# Questions at a Tryptophan: Refitting a Nanobody to an Acetyltransferase

What can a small antibody domain hold on to here? The most distinctive feature of this site is a tryptophan on a strand of the target, a broad aromatic surface ringed by charged and polar neighbors. The target is a GNAT-family acetyltransferase from Pediococcus damnosus, and the binder is a nanobody. Every structure and every verdict below is computed; nobody has measured binding, so whether any of these designs really binds is unknown.

Target sequence: MKNLQTKNYELHFPVQSDVDILFRYRSNIEIAHSEGRIPDKSRQETAKFLTQLLSKIDAGIVNYWLISDHTKNHLGGISIWGFNQEKTEAEVGYDILPKFQGKGVISEVFPEIEQYAFTVLKLQKLSVYTSKIDILSQHILRKNHYRLIEHWIEKNLKGEPTDMFHFAKTIEEYQK

Starting nanobody: EVQLVESGGGLVQAGGSLRLSCVASGIDLFNGLTAWYRQPPGNERDWVATILGDVAVYADSVKGRFTVSRDNAKNTLYLQMNSLEPEDTATYYCWDKENMIWGQGTLVTVSS

Predicted starting complex, target first:
Amino acid sequence: MKNLQTKNYELHFPVQSDVDILFRYRSNIEIAHSEGRIPDKSRQETAKFLTQLLSKIDAGIVNYWLISDHTKNHLGGISIWGFNQEKTEAEVGYDILPKFQGKGVISEVFPEIEQYAFTVLKLQKLSVYTSKIDILSQHILRKNHYRLIEHWIEKNLKGEPTDMFHFAKTIEEYQK
Amino acid sequence: EVQLVESGGGLVQAGGSLRLSCVASGIDLFNGLTAWYRQPPGNERDWVATILGDVAVYADSVKGRFTVSRDNAKNTLYLQMNSLEPEDTATYYCWDKENMIWGQGTLVTVSS
């Protein structure tokens, strides 16, 4: 796995020294709640998370990049994960800190992650899962010619129905 | 090795029960949201249940029949399935959001 870059952003392989930046993010109660996770209560919990993440990266189970701008602000993360047994299919996941959302970060970095998935990882199919209410993610996916191939209903932790969408693109579609 | 492994599937008659297990190795299962999904033969994936801490939510089709639970000491997520029906036939997958990992699946077949 290697660092990537775009015009305005750097995509960095995580290292143990990233723990303090991650702790500020992961201990924030509002962010954790919005992401459906329990906030980290100590730096040691975040250090454990980061150690496990680095182990998964080393095992080839996850590809994960931290996103920063040229002034070294950490904006969020983007990943390729969820490989099938044959290592021919995977998913993209991403999150951007609330104060950096709506600035086109994912729109700029997503094509680089897609290129890495199809040309370096040699995937046959790349998927993204999002909700009906996540209009920005749907826009990015349609702009990049992803097709909606599945729809189902889940419940959020409040028990409210949520429409979930599965968008996908194949290597053949990418090469056109 | 870092993985999730489901087990406990098999053939059962309608009205019967099964308990599925999802065992995590090389990672800690309990820092975030975990879930069960299922894929019926020839059909799209269905959401079954989600758990975060002590809060669990269920699909309407399984509510009252299925119970999700966790055992921190064993690093294991469970799905207790009671009053099984032929429509519950599927491959069942566990998923952990925090660790960004799916299990390999376990097949449940419910005969009429």

Residues are numbered sequentially along each chain as shown, not by an antibody scheme.

How does the starting design sit? In the model, the binder's Trp95, Met100 and Trp102 gather around the target's Trp81. Beside them, CDR3 residues Lys97, Glu98 and Asn99 meet the target's helices at Glu35, Arg26 and Lys56. CDR2 lies along the target's strand at Lys155 and the loop at Leu157. The starting design is the first parent, and each round compares a variant with the parent of the moment.

## Glutamate in place of Val57

Val57, in the binder's CDR2, rests on the target's Lys155 and Leu157. How would glutamate here be labeled for binding: gain, loss or neutral?

Prediction: Loss, and a large one. The parent stays. The model finds no trustworthy placement for Glu57, so its contacts can't be read. A likely problem is negative charge close to the target's Glu154, which Lys155 next door may not offset.

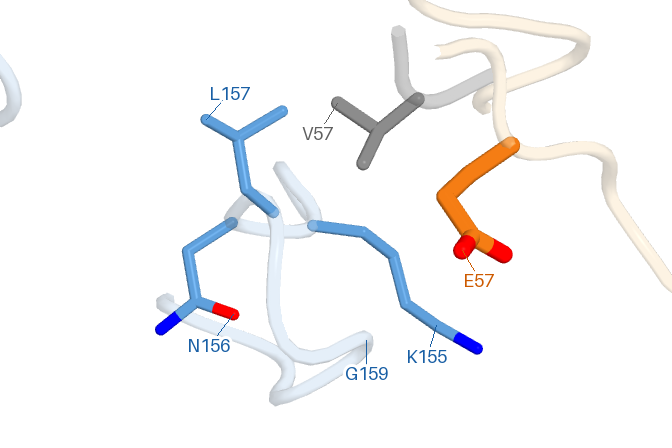
Glutamate in place of Val57, near the target's Lys155, Asn156, Leu157 and Gly159; the old side chain is gray, the new one orange and the target's residues blue. Only one of the repeated predictions is pictured each time, with dashes for its possible hydrogen bonds; only those that persist from model to model count as bonds in the text.

## Proline in place of Thr50

Thr50, also in CDR2, only grazes the target's Leu157. How does proline compare with the parent?

Prediction: It probably underperforms the parent by a wide margin, and is not carried forward. No reliable pose emerges. Since so little contact was at stake, the likelier cause is proline itself, which stiffens the backbone and has no backbone NH to share.

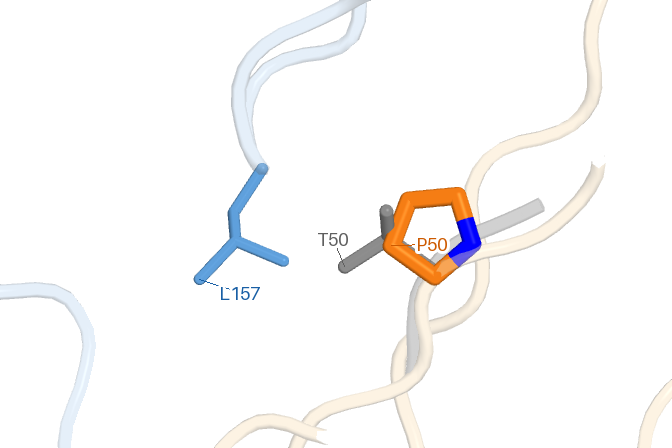
Proline in place of Thr50, laid onto the earlier design's pose, with the target's Leu157.

## Threonine in place of Val57, aspartate in place of Glu98

Val57 covers the target's Lys155 and Leu157; Glu98, in CDR3, forms a salt bridge with Arg26 and lies against Phe49. Does this double replacement strengthen binding?

Prediction: No, binding gets weaker. The parent is unchanged. Thr57 keeps its predecessor's contacts and adds a side-chain hydrogen bond to the backbone of Lys155, while Asp98 keeps both of Glu98's partners. Elsewhere, the binder's Asn31 now touches Ile38, but Asn99 loses its side-chain hydrogen bond to the target's Lys56. That lost bond may contribute; the two replacements can't be judged separately.

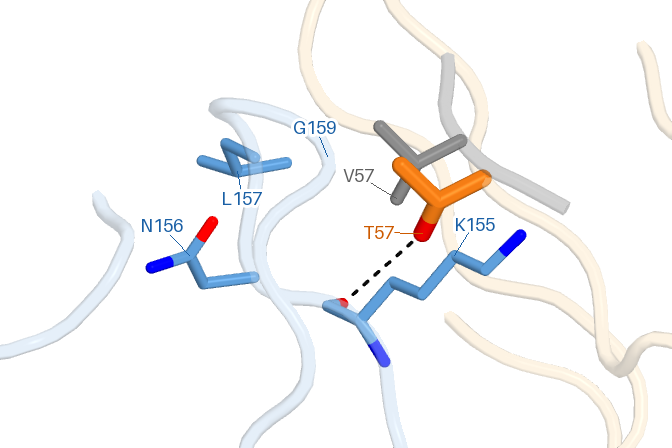
Threonine in place of Val57, with the target's Lys155, Asn156, Leu157 and Gly159.

## Glutamate in place of Asn99

Asn99, in CDR3, hydrogen-bonds to the target's Lys56 through both its backbone and its side chain. If the glutamate variant were built, would it beat the parent?

Prediction: Probably not; it would fall far short, and the parent remains. The new residue has no dependable placement. An acid facing a lysine sounds favorable, so simple charge pairing doesn't explain this result.

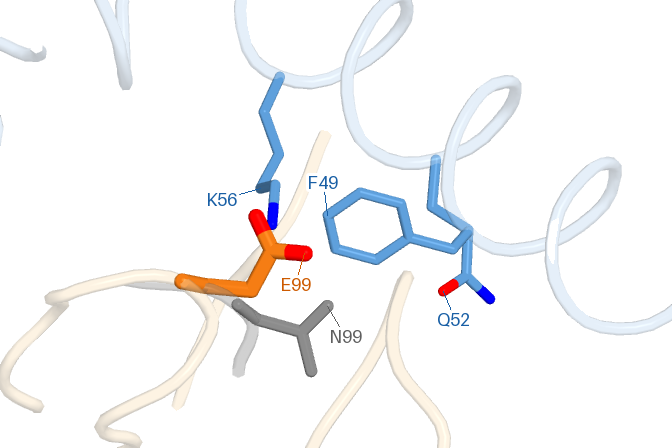
Glutamate in place of Asn99, laid onto the earlier design's pose, with the target's Phe49, Gln52 and Lys56.

## Tyrosine in place of Asp28, aspartate in place of Lys97

Asp28, in CDR1, forms a salt bridge with the target's Lys48. Lys97, in CDR3, hydrogen-bonds through its side chain to the backbone of Glu35. Where does the double variant land?

Prediction: Far below the parent, which stays in place. Neither new residue is placed with confidence. Both replacements disturb charge: one removes Lys48's acidic partner, the other brings an acid toward Glu35. Their shares of the loss can't be separated.

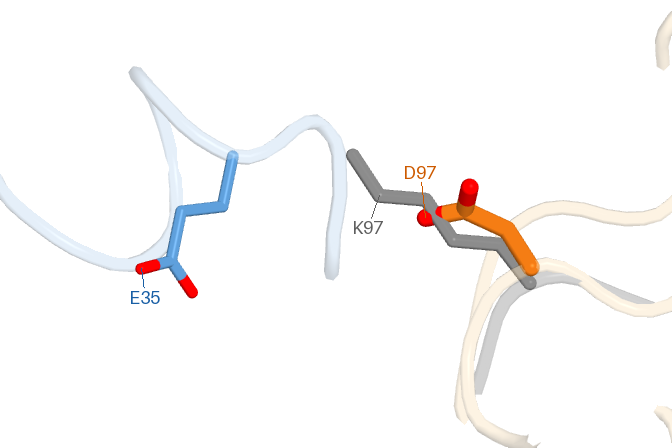
Aspartate in place of Lys97, laid onto the earlier design's pose, with the target's Glu35.

## Tyrosine in place of Val57, valine in place of Trp95

Val57 still covers Lys155 and Leu157, and the binder's Trp95 lies against the target's Trp81. Is this pair an improvement in binding?

Prediction: No, a regression, and the parent holds. The new contacts are too uncertain to read. Valine offers much less surface to Trp81 than tryptophan does, a plausible part of the loss, though Tyr57 may share the blame.

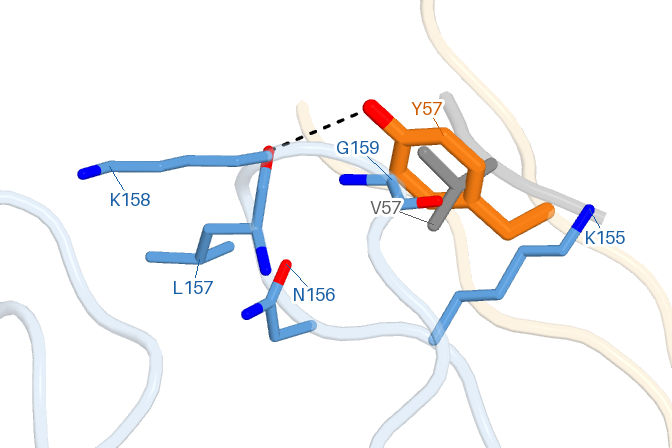
Tyrosine in place of Val57, with the target's Lys155, Asn156, Leu157, Lys158 and Gly159.

## Threonine in place of Val57, aspartate in place of Asn99

Val57 touches Lys155 and Leu157; Asn99 holds Lys56 with its two hydrogen bonds. Gain, loss or neutral?

Prediction: Loss, again a large one, so the parent stays. No convincing pose supports either new residue. Losing Asn99's side-chain bond to Lys56 may matter, but the pair was tested only together.

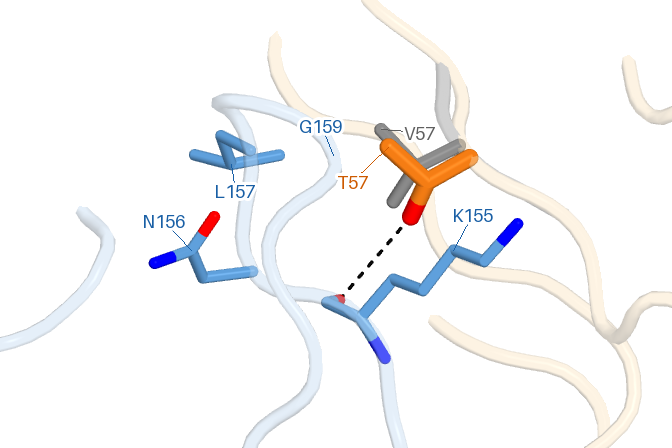
Threonine in place of Val57, with the target's Lys155, Asn156, Leu157 and Gly159.

## Serine in place of Asp28, arginine in place of Gly32

Asp28 pairs with the target's Lys48, while Gly32, also in CDR1, just brushes Arg37. How does this variant compare with the parent?

Prediction: It probably underperforms the parent badly, and is set aside. The placement is again unreliable. Serine can't replace aspartate's charge, and arginine adds a positive charge near Arg37, so the pair plausibly worsens the charge balance.

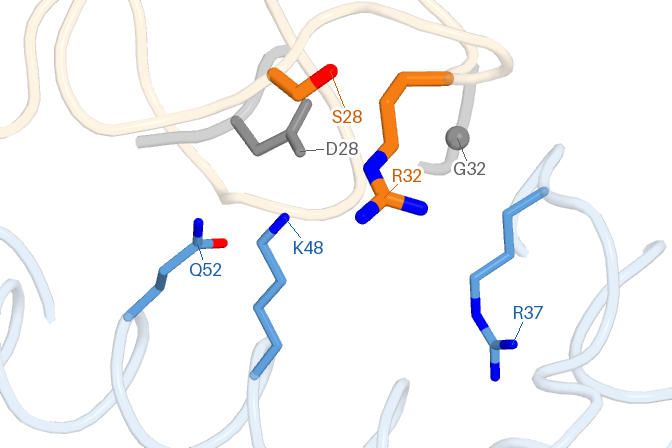
Serine in place of Asp28 and arginine in place of Gly32, with the target's Arg37, Lys48 and Gln52.

## Tryptophan in place of Asn99

Asn99 still makes its two hydrogen bonds to the target's Lys56. Does a large aromatic side chain here strengthen binding?

Prediction: Yes, it strengthens binding, and this variant becomes the parent. Trp99 lies across the target's Phe49, Gln52, Leu53 and Lys56. The backbone of the binder's Gly26 now hydrogen-bonds to Lys56, and Lys97 touches Glu35. In exchange, Tyr37, Glu44 and Trp95 lose packing against Glu154, Glu150 and Trp81. The broad aromatic contact with the helix probably outweighs those losses.

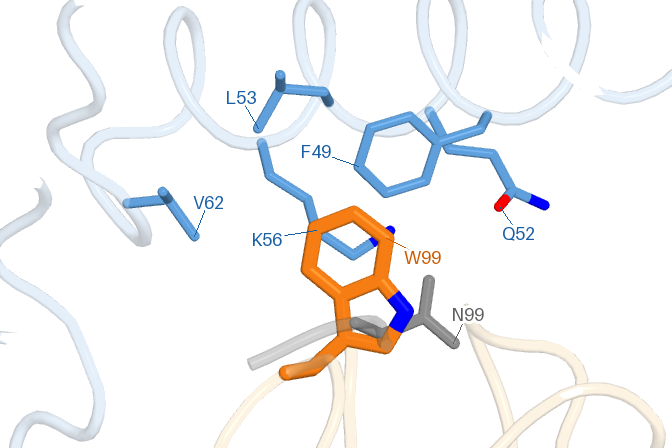
Tryptophan in place of Asn99, with the target's Phe49, Gln52, Leu53, Lys56 and Val62.

## Arginine in place of Leu33

Leu33, in CDR1, touches the target's Gly36 and shares a backbone-to-backbone hydrogen bond with it. Would the arginine variant beat the new parent?

Prediction: Probably not; it would fall short, and the parent is kept. Arg33 repeats the old contacts with Gly36 and adds none. Its charge apparently finds no partner on the target.

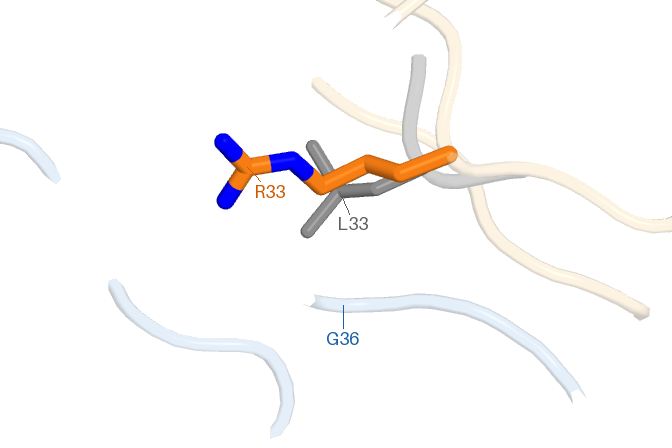
Arginine in place of Leu33, with the target's Gly36.

## Arginine in place of Leu33, serine in place of Val57

The same arginine returns, now with serine at position 57, where valine touches Lys155 and Leu157. Where does the pair land relative to the parent?

Prediction: Above it, and both replacements are carried forward. The modelled pose shifts. Arg33 now forms a salt bridge with the target's Glu154; Ser57 touches Glu154 and hydrogen-bonds through its side chain to the backbone of Lys155. The binder's Glu44 also pairs with Lys125. Some contacts disappear, including Tyr37's hydrogen bond to Glu154. The new charge pairs are a likely reason for the gain. Arginine alone fell short; serine alone was not tried.

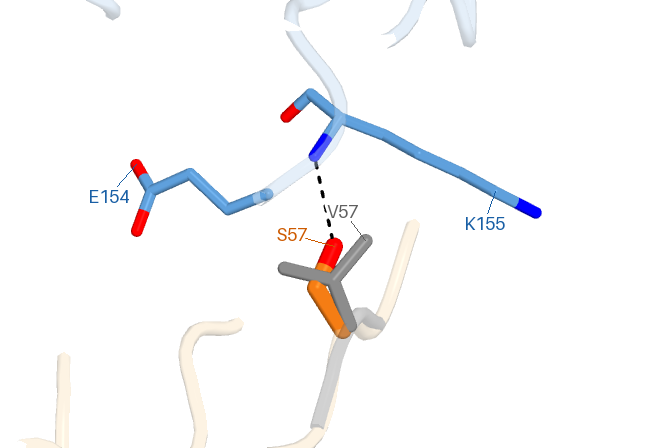
Serine in place of Val57, with the old binder laid onto the new pose and the target's Glu154 and Lys155.

## Serine in place of Asp96, tyrosine in place of Trp99

Asp96, in CDR3, sits at the edge of contact with the target's Trp81. Trp99 covers Phe49 and Gln52, and its backbone hydrogen-bonds to Lys56. Is this double replacement an improvement?

Prediction: Yes, an improvement, and it becomes the parent. Tyr99 keeps Phe49 and the backbone bond to Lys56 but gives up Gln52; Ser96 still hardly meets Trp81. Elsewhere, the binder's Glu98 gains a salt bridge with Arg37, though it also nears Glu35, and Asn31's side chain bonds to the backbone of Ile38. The new salt bridge may help, but credit can't be divided between the replacements.

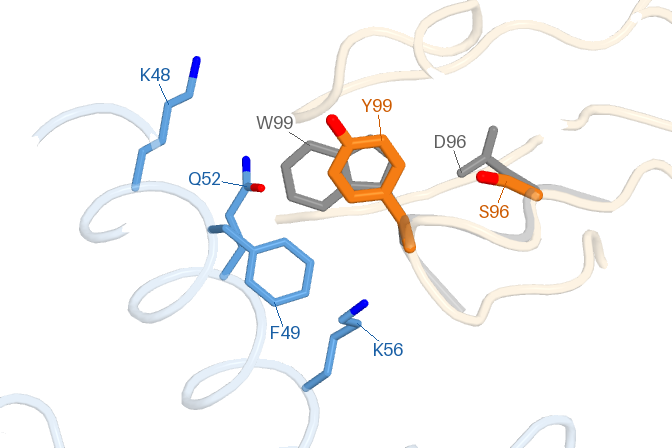
Tyrosine in place of Trp99 and serine in place of Asp96, with the target's Lys48, Phe49, Gln52 and Lys56.

## Valine in place of Ile101

Ile101, in CDR3, has only a marginal contact with the target's Trp81. Gain, loss or neutral?

Prediction: Neutral; the parent stays. Val101 meets Trp81 just as lightly. Tyr99 loses its packing on Phe49 in this model, yet the verdict hardly moves. The replacement itself is a small change between greasy side chains.

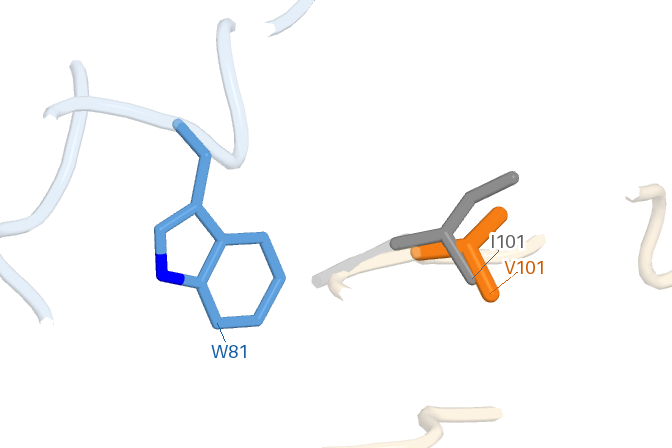
Valine in place of Ile101, with the target's Trp81.

## Serine in place of Arg33, isoleucine in place of Ser96

Arg33 holds the salt bridge with the target's Glu154, and Ser96 lies at the margin of Trp81. How does the variant compare with the parent?

Prediction: It probably underperforms the parent by a large margin, and is not adopted. Neither residue has a credible pose. Serine can't supply the positive charge that paired with Glu154, a likely contributor, though isoleucine's share is unknown.

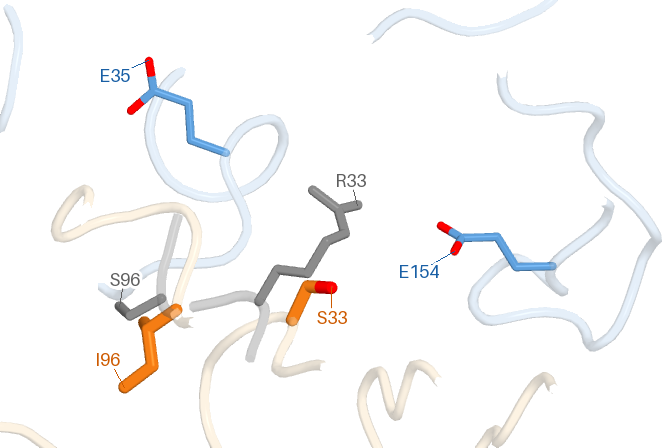
Serine in place of Arg33 and isoleucine in place of Ser96, with the target's Glu35 and Glu154.

## Valine in place of Leu52

Leu52, in CDR2, touches the target's Gly36, Asn156 and Leu157. Does trimming it to valine strengthen binding?

Prediction: No, binding stays about the same, and the parent is kept. Val52 reaches all three residues, and nearby Val55 picks up Gly159. The smaller greasy side chain seems to suffice.

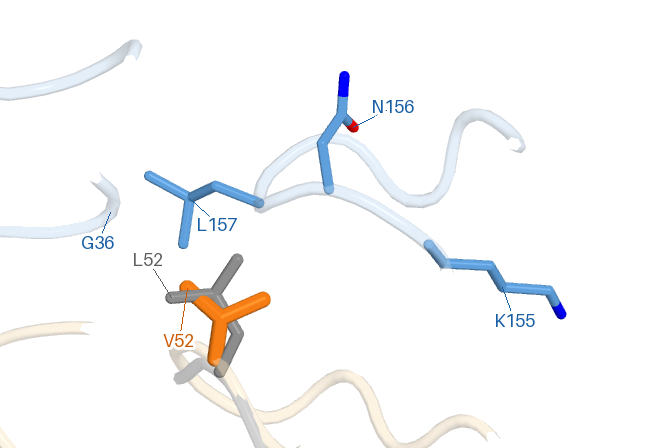
Valine in place of Leu52, with the target's Gly36, Lys155, Asn156 and Leu157.

## Isoleucine in place of Val55

Val55, in CDR2, lies against the target's Lys155. Would the slightly larger isoleucine beat the parent?

Prediction: Probably not; they'd be even, so nothing changes. Ile55 keeps Lys155 and adds Leu157, but that extra greasy contact appears to be worth little.

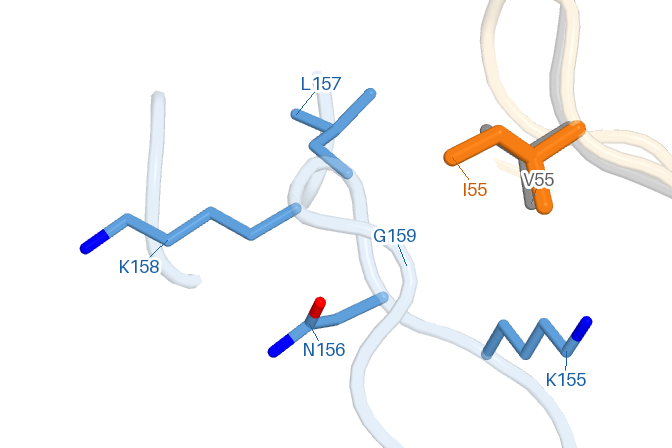
Isoleucine in place of Val55, with the target's Lys155, Asn156, Leu157, Lys158 and Gly159.

## Leucine in place of Ile101

Ile101 returns, still at the fringe of the target's Trp81. Where does leucine land?

Prediction: On par with the parent, which stays. Leu101 grazes Trp81 and now Lys56 as well. Isoleucine and leucine are similar in size and greasiness, which fits the flat result.

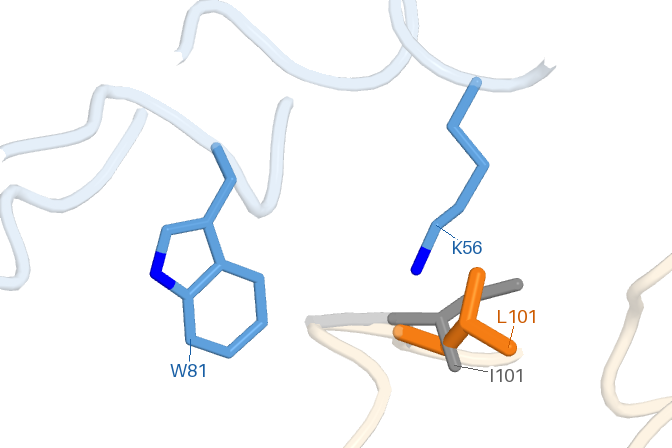
Leucine in place of Ile101, with the target's Lys56 and Trp81.

## Alanine in place of Leu52

Leu52 touches Gly36, Asn156 and Leu157. Is cutting it back to alanine an improvement?

Prediction: No; binding is neither better nor worse, and the parent stands. Ala52 keeps only Leu157. The binder's Glu98 loses its salt bridge with Arg37 and Asn31 its bond to Ile38, while Arg33 gains a backbone-to-backbone bond with Gly36 and Val55 reaches Gly159. These gains and losses may roughly cancel.

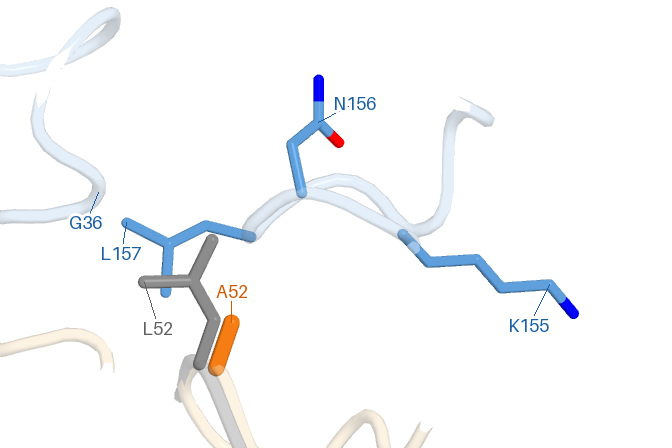
Alanine in place of Leu52, with the target's Gly36, Lys155, Asn156 and Leu157.

## Which design comes out ahead?

The overall best is the parent carrying Arg33, Ser57, Ser96 and Tyr99. It is predicted to bind far better than the starting design.

Final nanobody: EVQLVESGGGLVQAGGSLRLSCVASGIDLFNGRTAWYRQPPGNERDWVATILGDVASYADSVKGRFTVSRDNAKNTLYLQMNSLEPEDTATYYCWSKEYMIWGQGTLVTVSS

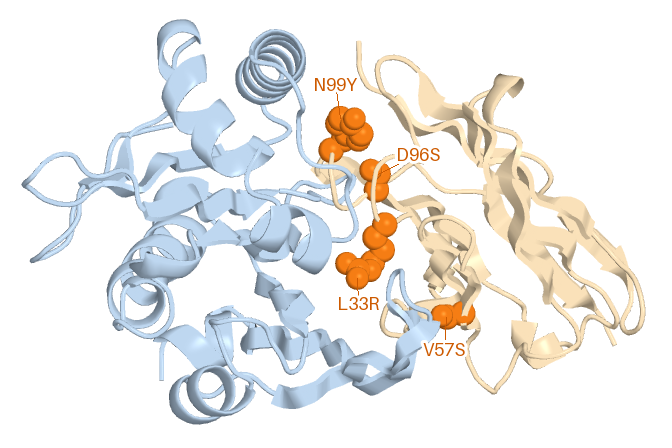
The whole final complex, with the target in pale blue, the binder in pale orange, and the side chains that differ from the start as orange spheres.

## What does this target want from a binder?

The predictions favor an aromatic residue at position 99, set against the target's Phe49 and Lys56. Tryptophan gained on its own and tyrosine gained alongside Ser96; glutamate failed alone, and aspartate failed in company.

They favor arginine at 33 when it can reach the target's Glu154. That pairing appeared together with Ser57, so the two are best treated as a set. At 57, a small polar side chain works in that setting, while glutamate is best avoided. Threonine and tyrosine appeared only in losing pairs, so their own effects remain open.

Around the target's Trp81, the models keep Trp95, Met100 and Trp102 as a greasy, largely aromatic cluster. Glu98 suits the basic pair Arg26 and Arg37, though shortening it to aspartate was never tested alone.

Positions 52, 55 and 101 tolerate the modest greasy changes tried, so they promise little gain from similar swaps. Proline at 50 is best avoided. Replacing Asp28 coincided with large losses both times, but always with a second change, so keeping it is a cautious choice rather than a proven need.